# Tuning a minibinder against a LysR-type protein

The target was an HTH lysR-type domain-containing protein from Lactobacillaceae: MLDNYLLQELVTFAETGTLAAAADQLHVTQPTLTRGMQKLEAELGVTLFDRQPNRIQLTLTGQFAAKQAVQLIAANQQLTSQVRNFALTQQALTVGASLPGPLQLVQHLAIADHTLKIWPQLLTADQLTTALKQHKVSLLLSNQALTDHTITAEPIGTEDLSVNLSKFMYQANQVAVNFSELNDLSFIVLHEIGPWRAIVQQAIPTAKFFYQEQPEALSEIIQNSDFPYFTTNLSRFSTETLPADERRICLPISDASAHQPIYANYLTTASTRVRPLIKRLRQTWPKS

The starting design was an 86-residue minibinder: SEYSEAMKALLGARDERSAIEQTVRIVEISASPDKGPQIAELRKAGTLDELEAAGRRHLADDDDLEFKVRVLASFGRRKLAKLRAQ

This is the structural model for those sequences.
Amino acid sequence: MLDNYLLQELVTFAETGTLAAAADQLHVTQPTLTRGMQKLEAELGVTLFDRQPNRIQLTLTGQFAAKQAVQLIAANQQLTSQVRNFALTQQALTVGASLPGPLQLVQHLAIADHTLKIWPQLLTADQLTTALKQHKVSLLLSNQALTDHTITAEPIGTEDLSVNLSKFMYQANQVAVNFSELNDLSFIVLHEIGPWRAIVQQAIPTAKFFYQEQPEALSEIIQNSDFPYFTTNLSRFSTETLPADERRICLPISDASAHQPIYANYLTTASTRVRPLIKRLRQTWPKS
Amino acid sequence: SEYSEAMKALLGARDERSAIEQTVRIVEISASPDKGPQIAELRKAGTLDELEAAGRRHLADDDDLEFKVRVLASFGRRKLAKLRAQ
């Protein structure tokens, strides 16, 4: 069994380039470091260092070993948090999301169910797999169906985008609009809307967006202006309730990108624990 | 944050001078440092209508910043009108 201390010595040497610098960083003597390096070579049964009279360098094998050691040290450092997180998942279900609508639905369910915990920030696309595998969340709601072999993804509903715009605009005479009819308009938008940000910016590239970070301020600005804003079929679950708006009409957006399938993603080994919540999500979801 | 405090103050503004002042603060916080002369022109506004017009005039080269002035001036006008009608 390789000692993590020896792996740390190898990595520190790879980073610093000299025994003197590595010894200083590790707070050991050079002779101690040299003996540790020799022990590591003996335990692996290979030569990791090219020793010359005036220099010492990693061999190609030594460079490979240092790269592997970085990953192993990182995994060792994460062990405590992973075990603690897993233990917490056995007592409560923590739900995360990459979009605000699905998270608001879960927050609504959590009012009556104190065993549900909410991961407080929206997760970005590059965080999704890691959050499940490190047990940060038990269930992850996203417009992405994750393809990792340890993860099950199943559809639970669709989030549908609508625009709320002045009843005096020509679009208000229609039963629906497409994104191209919204070009050149100016919108008030919550700053953190996950994938919806890229979708609307790409679909209406000549539009202007006033991004507001605070939902309370956004609500006030909407109530005291005529600028259009977006909602979804899941906005009914928001804690920021807007009063009846006589000045605007809500129009569904017809473009395919305005309709996002939402998947429940979970570690396949957690299927039994999450399935009752998935059933409740489907039952609560506005469209069936 | 300084932006958050200015926004809270704007939401609580009860007169036009206050609303103009906080709008200009929000715009200044959002602006690049070289917009000092343009911000100074915005401060001269005595009404929210004048502030919006100053934004169109002095921020023509920055559509996002000009739009921010329009949103906040529109908000201020509507908010103050509601307070007067109470």
């Amino acid at each position: 069994m390789l000692d993590n201390y020896l792996l740390q010595e190898l990595v520190t040497f790879a980073e610093t380039g000299t025994l003197a610098a590595a010894a200083d960083q590790l707070h050991v003597t050079q002779p101690t470091l040299t003996r540790g390096m020799q022990k590591l070579e003996a335990e692996l049964g290979v030569t990791l260092f090219d020793r010359q009279p005036n220099r010492i360098q990693l061999t190609l094998t030594g460079q490979f070993a240092a790269k592997q050691a970085v990953q192993l040290i990182a995994a060792n450092q994460q062990l405590t948090s992973q075990v603690r997180n897993f233990a917490l998942t056995q007592q409560a279900l923590t739900v995360g999301a990459s979009l605000p609508g699905p998270l608001q639905l879960v927050q609504h369910l959590a009012i009556a169910d104190h065993t549900l915990k909410i991961w407080p920030q929206l997760l970005t696309a590059d965080q999704l797999t890691t959050a499940l595998k490190q047990h940060k969340v038990s269930l992850l709601l996203s417009n992405q169906a994750l393809t990792d072999h340890t993860i099950t993804a199943e559809p639970i509903g669709t989030e549908d985008l609508s625009v709320n715009l002045s009843k005096f605009m020509y679009q208000a005479n229609q039963v629906a609009v497409n994104f191209s009819e919204l070009n050149d308009l100016s919108f008030i938008v919550l700053h953190e809307i996950g994938p919806w940000r890229a979708i609307v910016q790409q679909a209406i590239p000549t539009a202007k967006f006033f991004y507001q970070e605070q939902p309370e301020a956004l609500s006030e600005i909407i109530q005291n202006s005529d600028f259009p804003y977006f909602t979804t079929n899941l906005s009914r679950f928001s804690t920021e309730t807007l009063p009846a708006d006589e000045r605007r009409i809500c129009l569904p957006i017809s473009d395919a990108s305005a309709h996002q399938p939402i998947y429940a993603n979970y570690l396949t080994t957690a299927s039994t624990r999450v399935r009752p919540l998935i059933k409740r999500l489907r039952q609560t979801w506005p469209k069936s | 944050s300084e932006y958050s405090e200015a926004m809270k103050a704007l939401l609580g503004a009860r007169d036009e001078r206050s609303a103009i002042e906080q709008t200009v603060r929000i715009v200044e916080i959002s602006a690049s440092p070289d917009k000092g002369p343009q911000i100074a022109e915005l401060r001269k506004a005595g009404t929210l209508d004048e502030l919006e017009a100053a934004g169109r005039r002095h921020l023509a080269d920055d559509d996002d910043l000009e739009f921010k002035v329009r949103v906040l001036a529109s908000f201020g006008r509507r908010k103050l009108a509601k307070l007067r009608a109470q």

The binding site spanned strands, a helix and nearby loops of the target. Phe210 on a strand, Ile221 on the helix and Phe227 in a loop formed a hydrophobic patch, bordered by polar residues such as Lys208, Glu220, Asn224 and Asp226. The binder laid helix 5 across this surface, while helix 1 met the target around Gln214 and Ala217. Every residue numbered above 86 here belongs to the target.

All structures and effects on binding were predicted by computer, and none was measured. Each mutant was compared with the template, meaning the best design up to that point.

## 1. R70E

R70E, in helix 5, was predicted to be advantageous and became part of the template. The binder's Arg70 had only grazed the target's Ser186 and Phe227. The shorter glutamate settled against Phe227, and binder Phe67 gained a contact with target Phe187. A closer fit may explain the gain, although the mutation changed length and charge together.

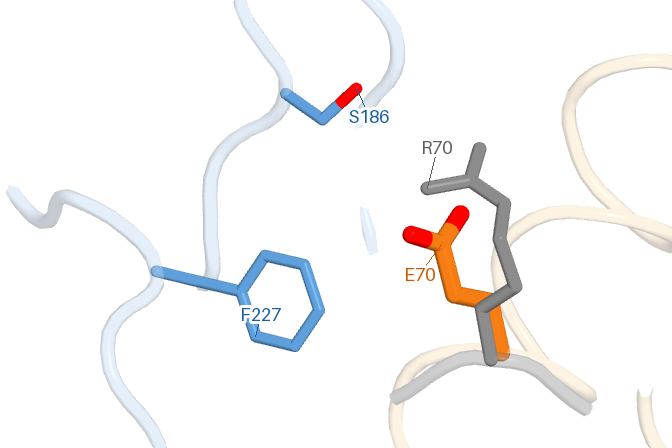
R70E, with the old side chain in gray, the new one in orange, and target residues Ser186 and Phe227 in blue. These views use one predicted model apiece and draw its polar contacts as dashes; only those that persist from model to model count as bonds in the text.

## 2. K68W

By the model, the K68W mutant was less likely to bind, and it was dropped. Lys68 in helix 5 lay against the target's Phe210, as the hydrocarbon stretch of a lysine readily can. Tryptophan touched the same residue and found no new partner for its extra bulk. The contacts alone did not explain the decline.

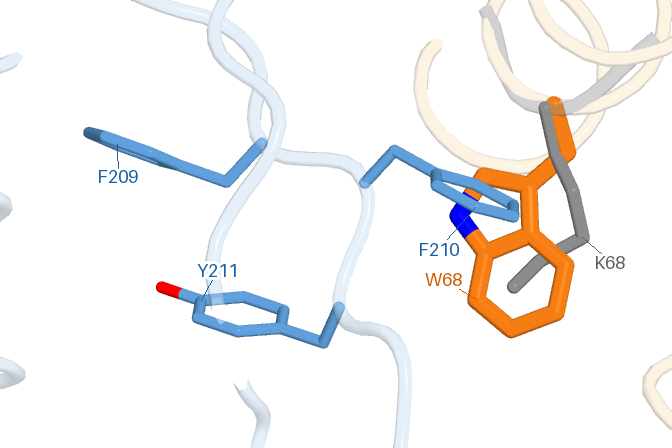
K68W beside target residues Phe209, Phe210 and Tyr211.

## 3. R78Y

The R78Y mutation was predicted to be very damaging. In the template, Arg78 of helix 5 rested on the target's Asn224 and Ser225 and formed a salt bridge with Asp226, despite the positive charge of Arg247 nearby. Tyrosine kept no lasting contact, and the binder adopted a different pose. The salt bridge, which a neutral ring cannot make, probably helped hold the helix in place.

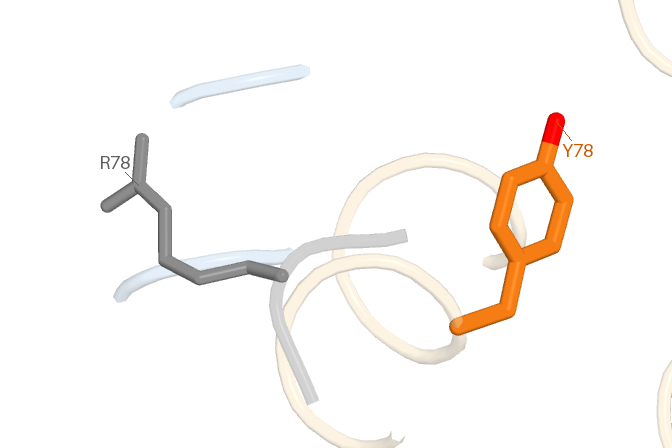
R78Y, with the old binder overlaid on the new pose and no target residue near enough to draw.

## 4. F75I

F75I left the binder much less likely to bind, by the model. The ring of Phe75 in helix 5 had spanned Glu220, Ile221 and Asn224 on the target helix, whereas isoleucine reached only Ile221. Elsewhere, the binder's Met7 and Leu11 lost target Ala217, and its Asp63 lost Lys208. Hydrophobicity alone was apparently not enough without the reach and broad face of the ring.

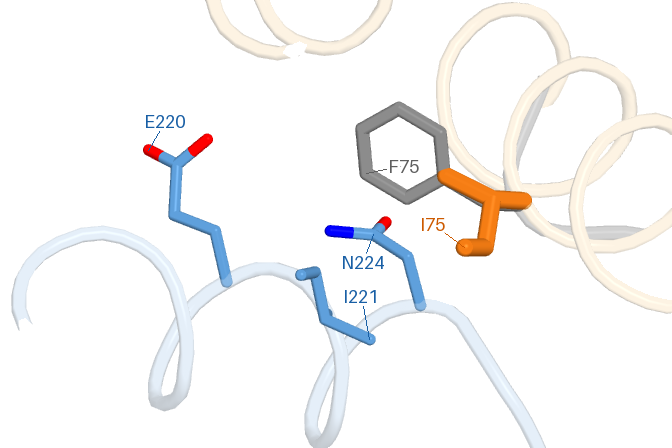
F75I with target residues Glu220, Ile221 and Asn224.

## 5. Y3Q

In helix 1, Y3Q was predicted to be tolerated but no better, so the template kept Tyr3. The tyrosine had merely brushed the target from Phe210 to Glu213, and glutamine found no consistent partner. Binder Met7 picked up target Ile221, while binder Ser4 lost its hydrogen bond to Gln214. Position 3 seemed to contribute little in this template.

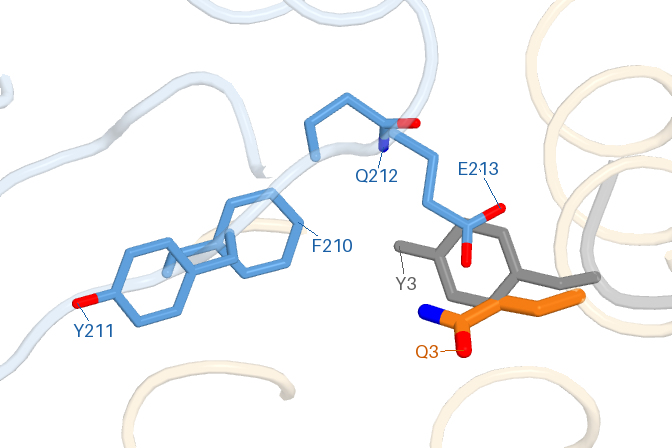
Y3Q near target residues Phe210, Tyr211, Gln212 and Glu213.

## 6. R78S

R78S was predicted to be highly harmful. Serine preserved neither the arginine's packing on target Asn224 and Ser225 nor its salt bridge to Asp226, and the binder again sat differently. A small polar residue had now fared like a large aromatic one, which pointed to the missing arginine, more than the size of its replacement, as the likely cause.

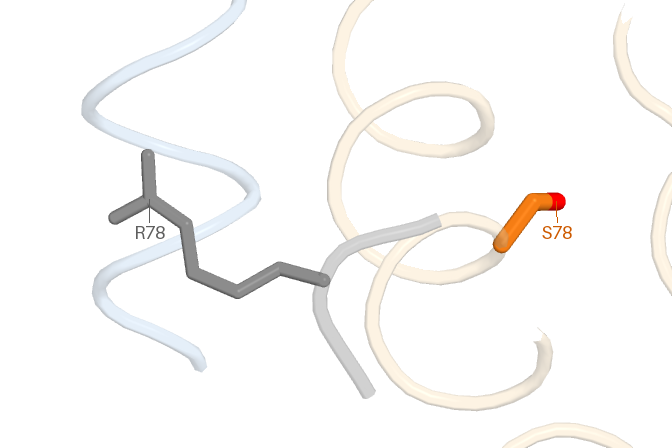
R78S, with the old binder superimposed on the new pose and no target residue within drawing range.

## 7. L72Y

The model rated the L72Y mutant less likely to bind. Like Leu72 before it, the tyrosine in helix 5 leaned on target Phe210, and it added a hydrogen bond to Gln212. Meanwhile, binder Phe67 lost touch with target Phe187. A new hydrogen bond need not be a net gain, since both partners give up water to form it, and the larger ring may have disturbed nearby packing.

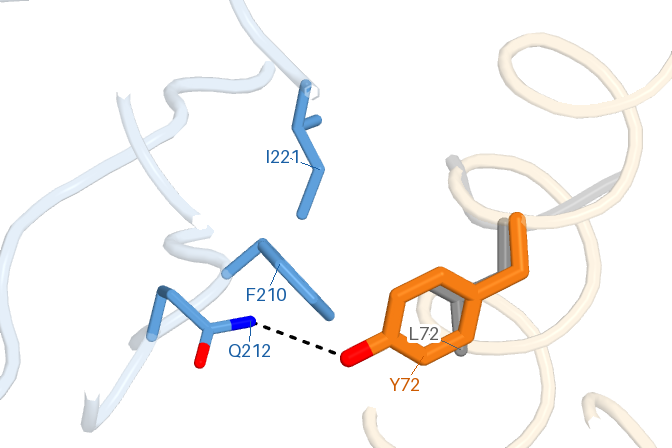
L72Y among target residues Phe210, Gln212 and Ile221.

## 8. L11F

L11F was predicted to be harmful and was not kept. Leu11 in helix 1 sat against the target's Ala217 and Glu220. Phenylalanine retained both and extended to Ile221, but binder Met7, one turn away, came off Ala217. The ring may have won its extra reach at its neighbor's expense.

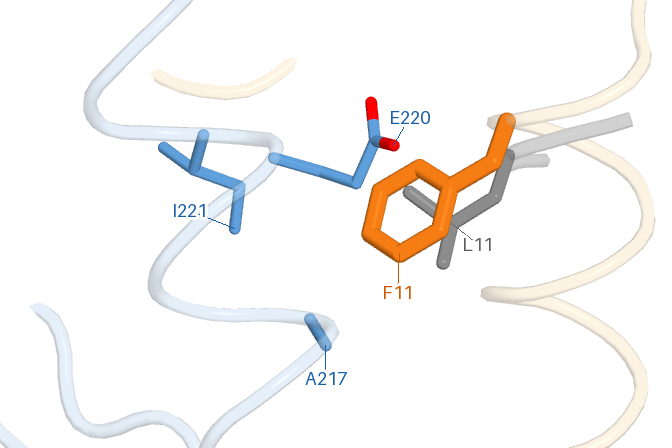
L11F facing target residues Ala217, Glu220 and Ile221.

## 9. F67W

A strongly damaging effect was predicted for F67W. Phe67 in helix 5 covered the target's Ser186, Phe187, Lys208, Phe209, Phe210 and Phe227. Although larger, tryptophan lost Phe187 and Phe209, and binder Glu70 no longer met Phe227. The double ring was probably too bulky to let the helix lie close to the target's strands.

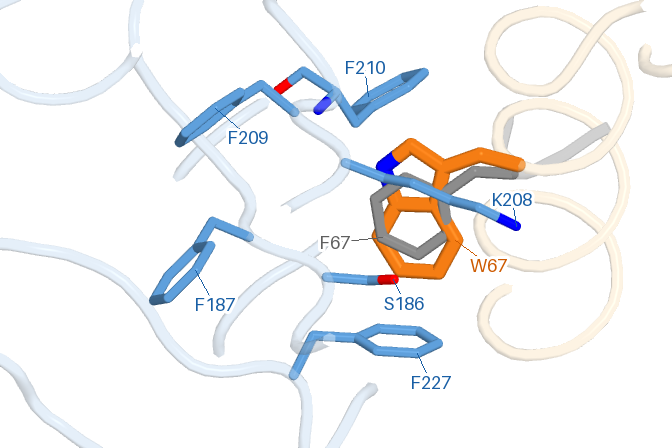
F67W with target residues Ser186, Phe187, Lys208, Phe209, Phe210 and Phe227.

## 10. S4N

S4N was predicted to be helpful, and it joined R70E in the template. Near the start of helix 1, Ser4 had formed a hydrogen bond with Gln214 in a target loop. Asparagine packed against that residue instead. Its amide may have offered a better-matched surface while staying polar, though the contacts did not make clear why this exchange was favorable.

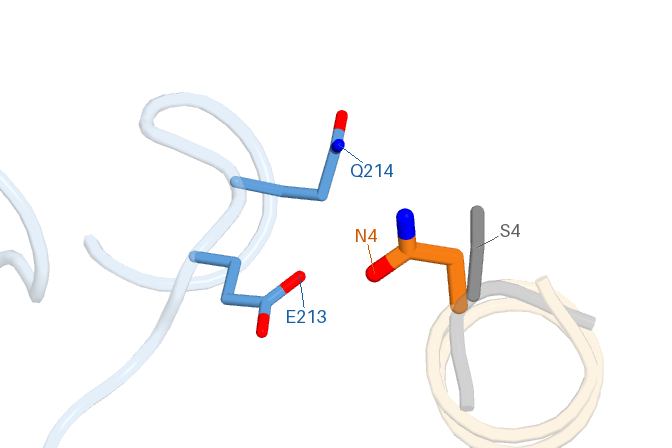
S4N next to target residues Glu213 and Gln214.

## 11. V71W

With V71W, the binder was far less likely to bind, by the model. Val71 in helix 5 had nestled against the target's Phe210 and Phe227, in the hydrophobic patch. The mutant could not be placed on the target with confidence, so there were no new contacts to interpret. Most likely, a space that suited valine could not hold tryptophan.

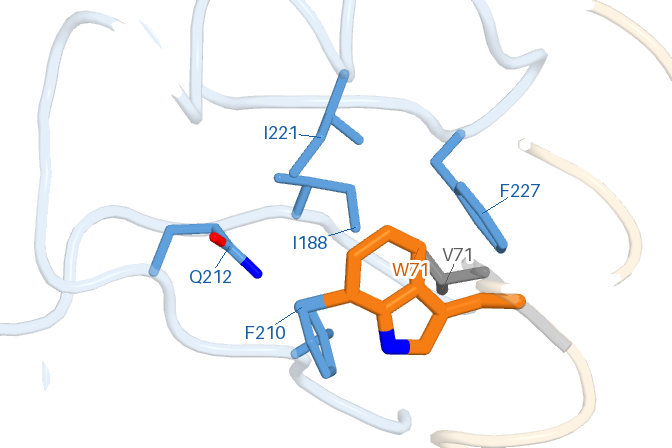
V71W with target residues Ile188, Phe210, Gln212, Ile221 and Phe227.

## 12. F75N

F75N was predicted to be severely damaging. Asparagine still touched target Ile221 and Asn224, even forming a hydrogen bond to the latter, but it lost Glu220. Binder Lys79 came to rest on that glutamate, while binder Ser74 left Phe227 and binder Lys82 lost its hydrogen bond to the backbone of Gln223. As with isoleucine, a smaller side chain seemed unable to replace the ring's broad coverage of the target helix.

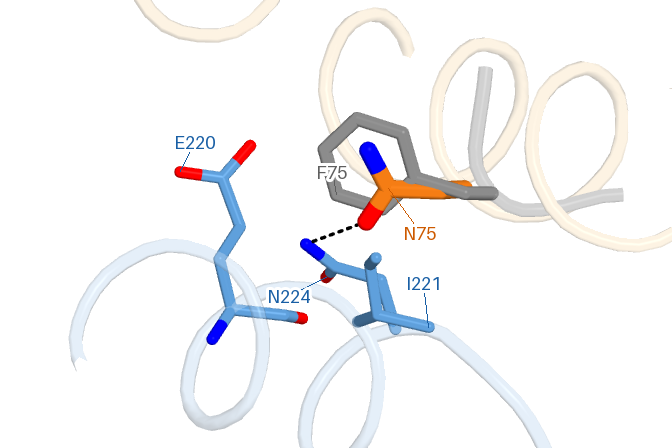
F75N against target residues Glu220, Ile221 and Asn224.

## 13. K79N

The prediction for K79N was very harmful. Lys79 in helix 5 had formed a salt bridge with target Glu220 in the starting design, but in this template it only skimmed Glu220 and Asn224. Asparagine made no stable contact, binder Ser74 parted from Phe227, and binder Lys82 lost its bond to the Gln223 backbone. The lysine's faint contacts did not account for so large an effect, though its charge may have helped attract the helix to this acidic stretch.

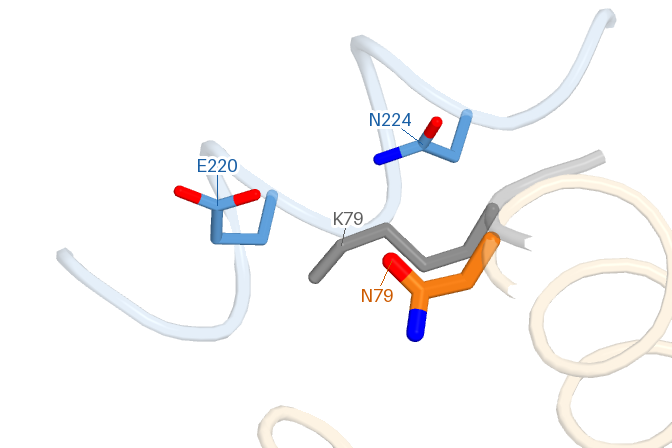
K79N near target residues Glu220 and Asn224.

## 14. F67V

F67V was predicted to be highly advantageous and was carried forward with R70E and S4N. Valine kept the phenylalanine's contacts with target Lys208, Phe209 and Phe210 but gave up Ser186 and Phe227. Around it, binder Glu66 gained a salt bridge to Lys208 and binder Glu70 a hydrogen bond to Ser186, although Met7 in helix 1 lost Ala217.

Tryptophan at this position had gone sharply the other way. Together, the two mutants suggested that a compact side chain let helix 5 sit better on the strands, bringing the neighboring glutamates within reach of their partners.

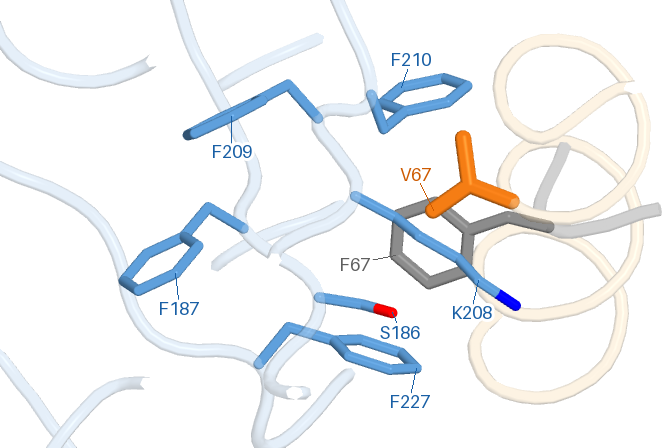
F67V with target residues Ser186, Phe187, Lys208, Phe209, Phe210 and Phe227.

## 15. M7Y

By the model, M7Y made binding less likely. In the new template, Met7 of helix 1 touched the target's Gln212 and Ile221. Tyrosine kept Gln212 but traded Ile221 for Phe210, and binder Tyr3 lost a hydrogen bond to Gln212. The rigid ring may have fitted this space less easily than flexible methionine.

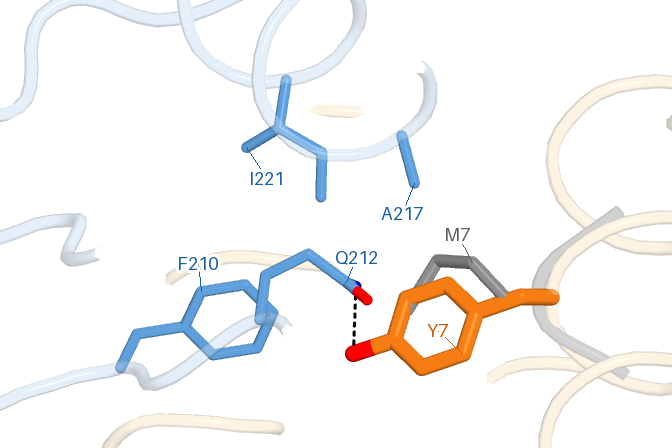
M7Y among target residues Phe210, Gln212, Ala217 and Ile221.

## 16. M7V

M7V was predicted to be harmless but brought no gain, so Met7 stayed. Valine exchanged methionine's packing on target Gln212 and Ile221 for glancing contact with Gln212 and Ala217. Binder Lys82 was no longer near the like-charged Arg247, which may have offset that loss. The hydrogen bond from binder Tyr3 to Gln212 vanished here too, so its loss alone was unlikely to explain M7Y. Added bulk seemed to matter more.

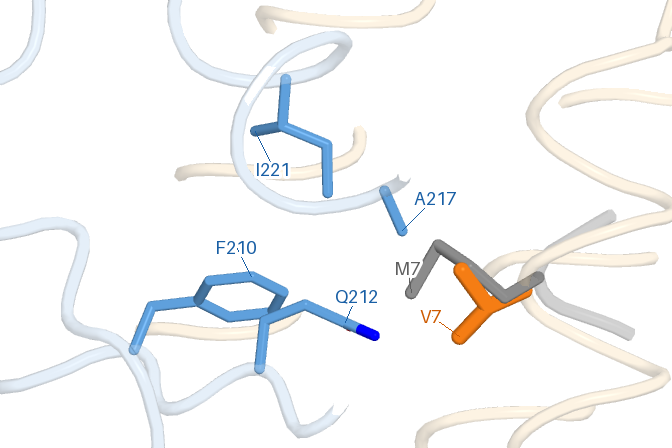
M7V beside target residues Phe210, Gln212, Ala217 and Ile221.

## 17. R78P

R78P was predicted to be severely harmful and was rejected. The template's Arg78 lay against target Asn224 and paired with Asp226, but the mutant gave no reliable binding pose. Like tyrosine and serine, proline removed the charge needed for the salt bridge. Lacking a backbone amide hydrogen, it may also have distorted helix 5.

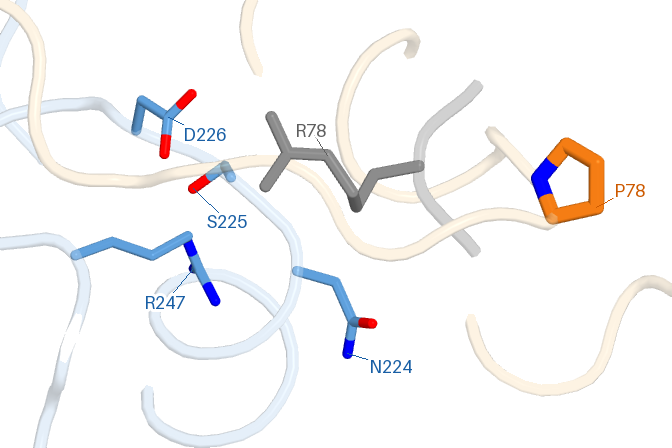
R78P laid onto the earlier design's pose, with target residues Asn224, Ser225, Asp226 and Arg247.

## The best design

The best design combined S4N+F67V+R70E: SEYNEAMKALLGARDERSAIEQTVRIVEISASPDKGPQIAELRKAGTLDELEAAGRRHLADDDDLEVKVEVLASFGRRKLAKLRAQ

By the model, it was far more likely to bind than the starting design, and its interface was predicted with confidence.

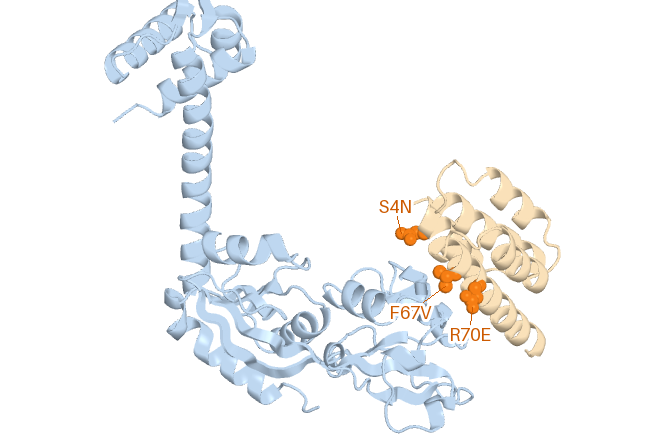
The whole final complex, with the target in pale blue, the binder in pale orange, and the side chains changed by S4N+F67V+R70E as orange spheres.

## What this target wants from a binder

The predictions favored an interface carried by helix 5, with side chains sized to each part of the target's hydrophobic patch. Compact valines suited binder positions 67 and 71 over the strands, with Lys68 and Leu72 also resting on target Phe210. Position 75 did best with a broad phenylalanine ring against the target helix.

Around that core, they favored complementary polar residues: binder Arg78 opposite Asp226, Glu66 opposite Lys208, Glu70 at Ser186, and Lys82 at Gln223 and Asn224. Binder Lys79 was worth keeping despite little direct contact. On helix 1, asparagine was preferred at position 4 and leucine at 11, while position 3 accepted tyrosine or glutamine and position 7 methionine or valine.

The predictions argued against replacing the binder's Arg78, shrinking Phe75, or introducing bulkier aromatic residues at positions 7, 11, 67, 68, 71 and 72. A side chain that touched more of the target was not necessarily better, and its effect on its neighbors often seemed the more useful guide.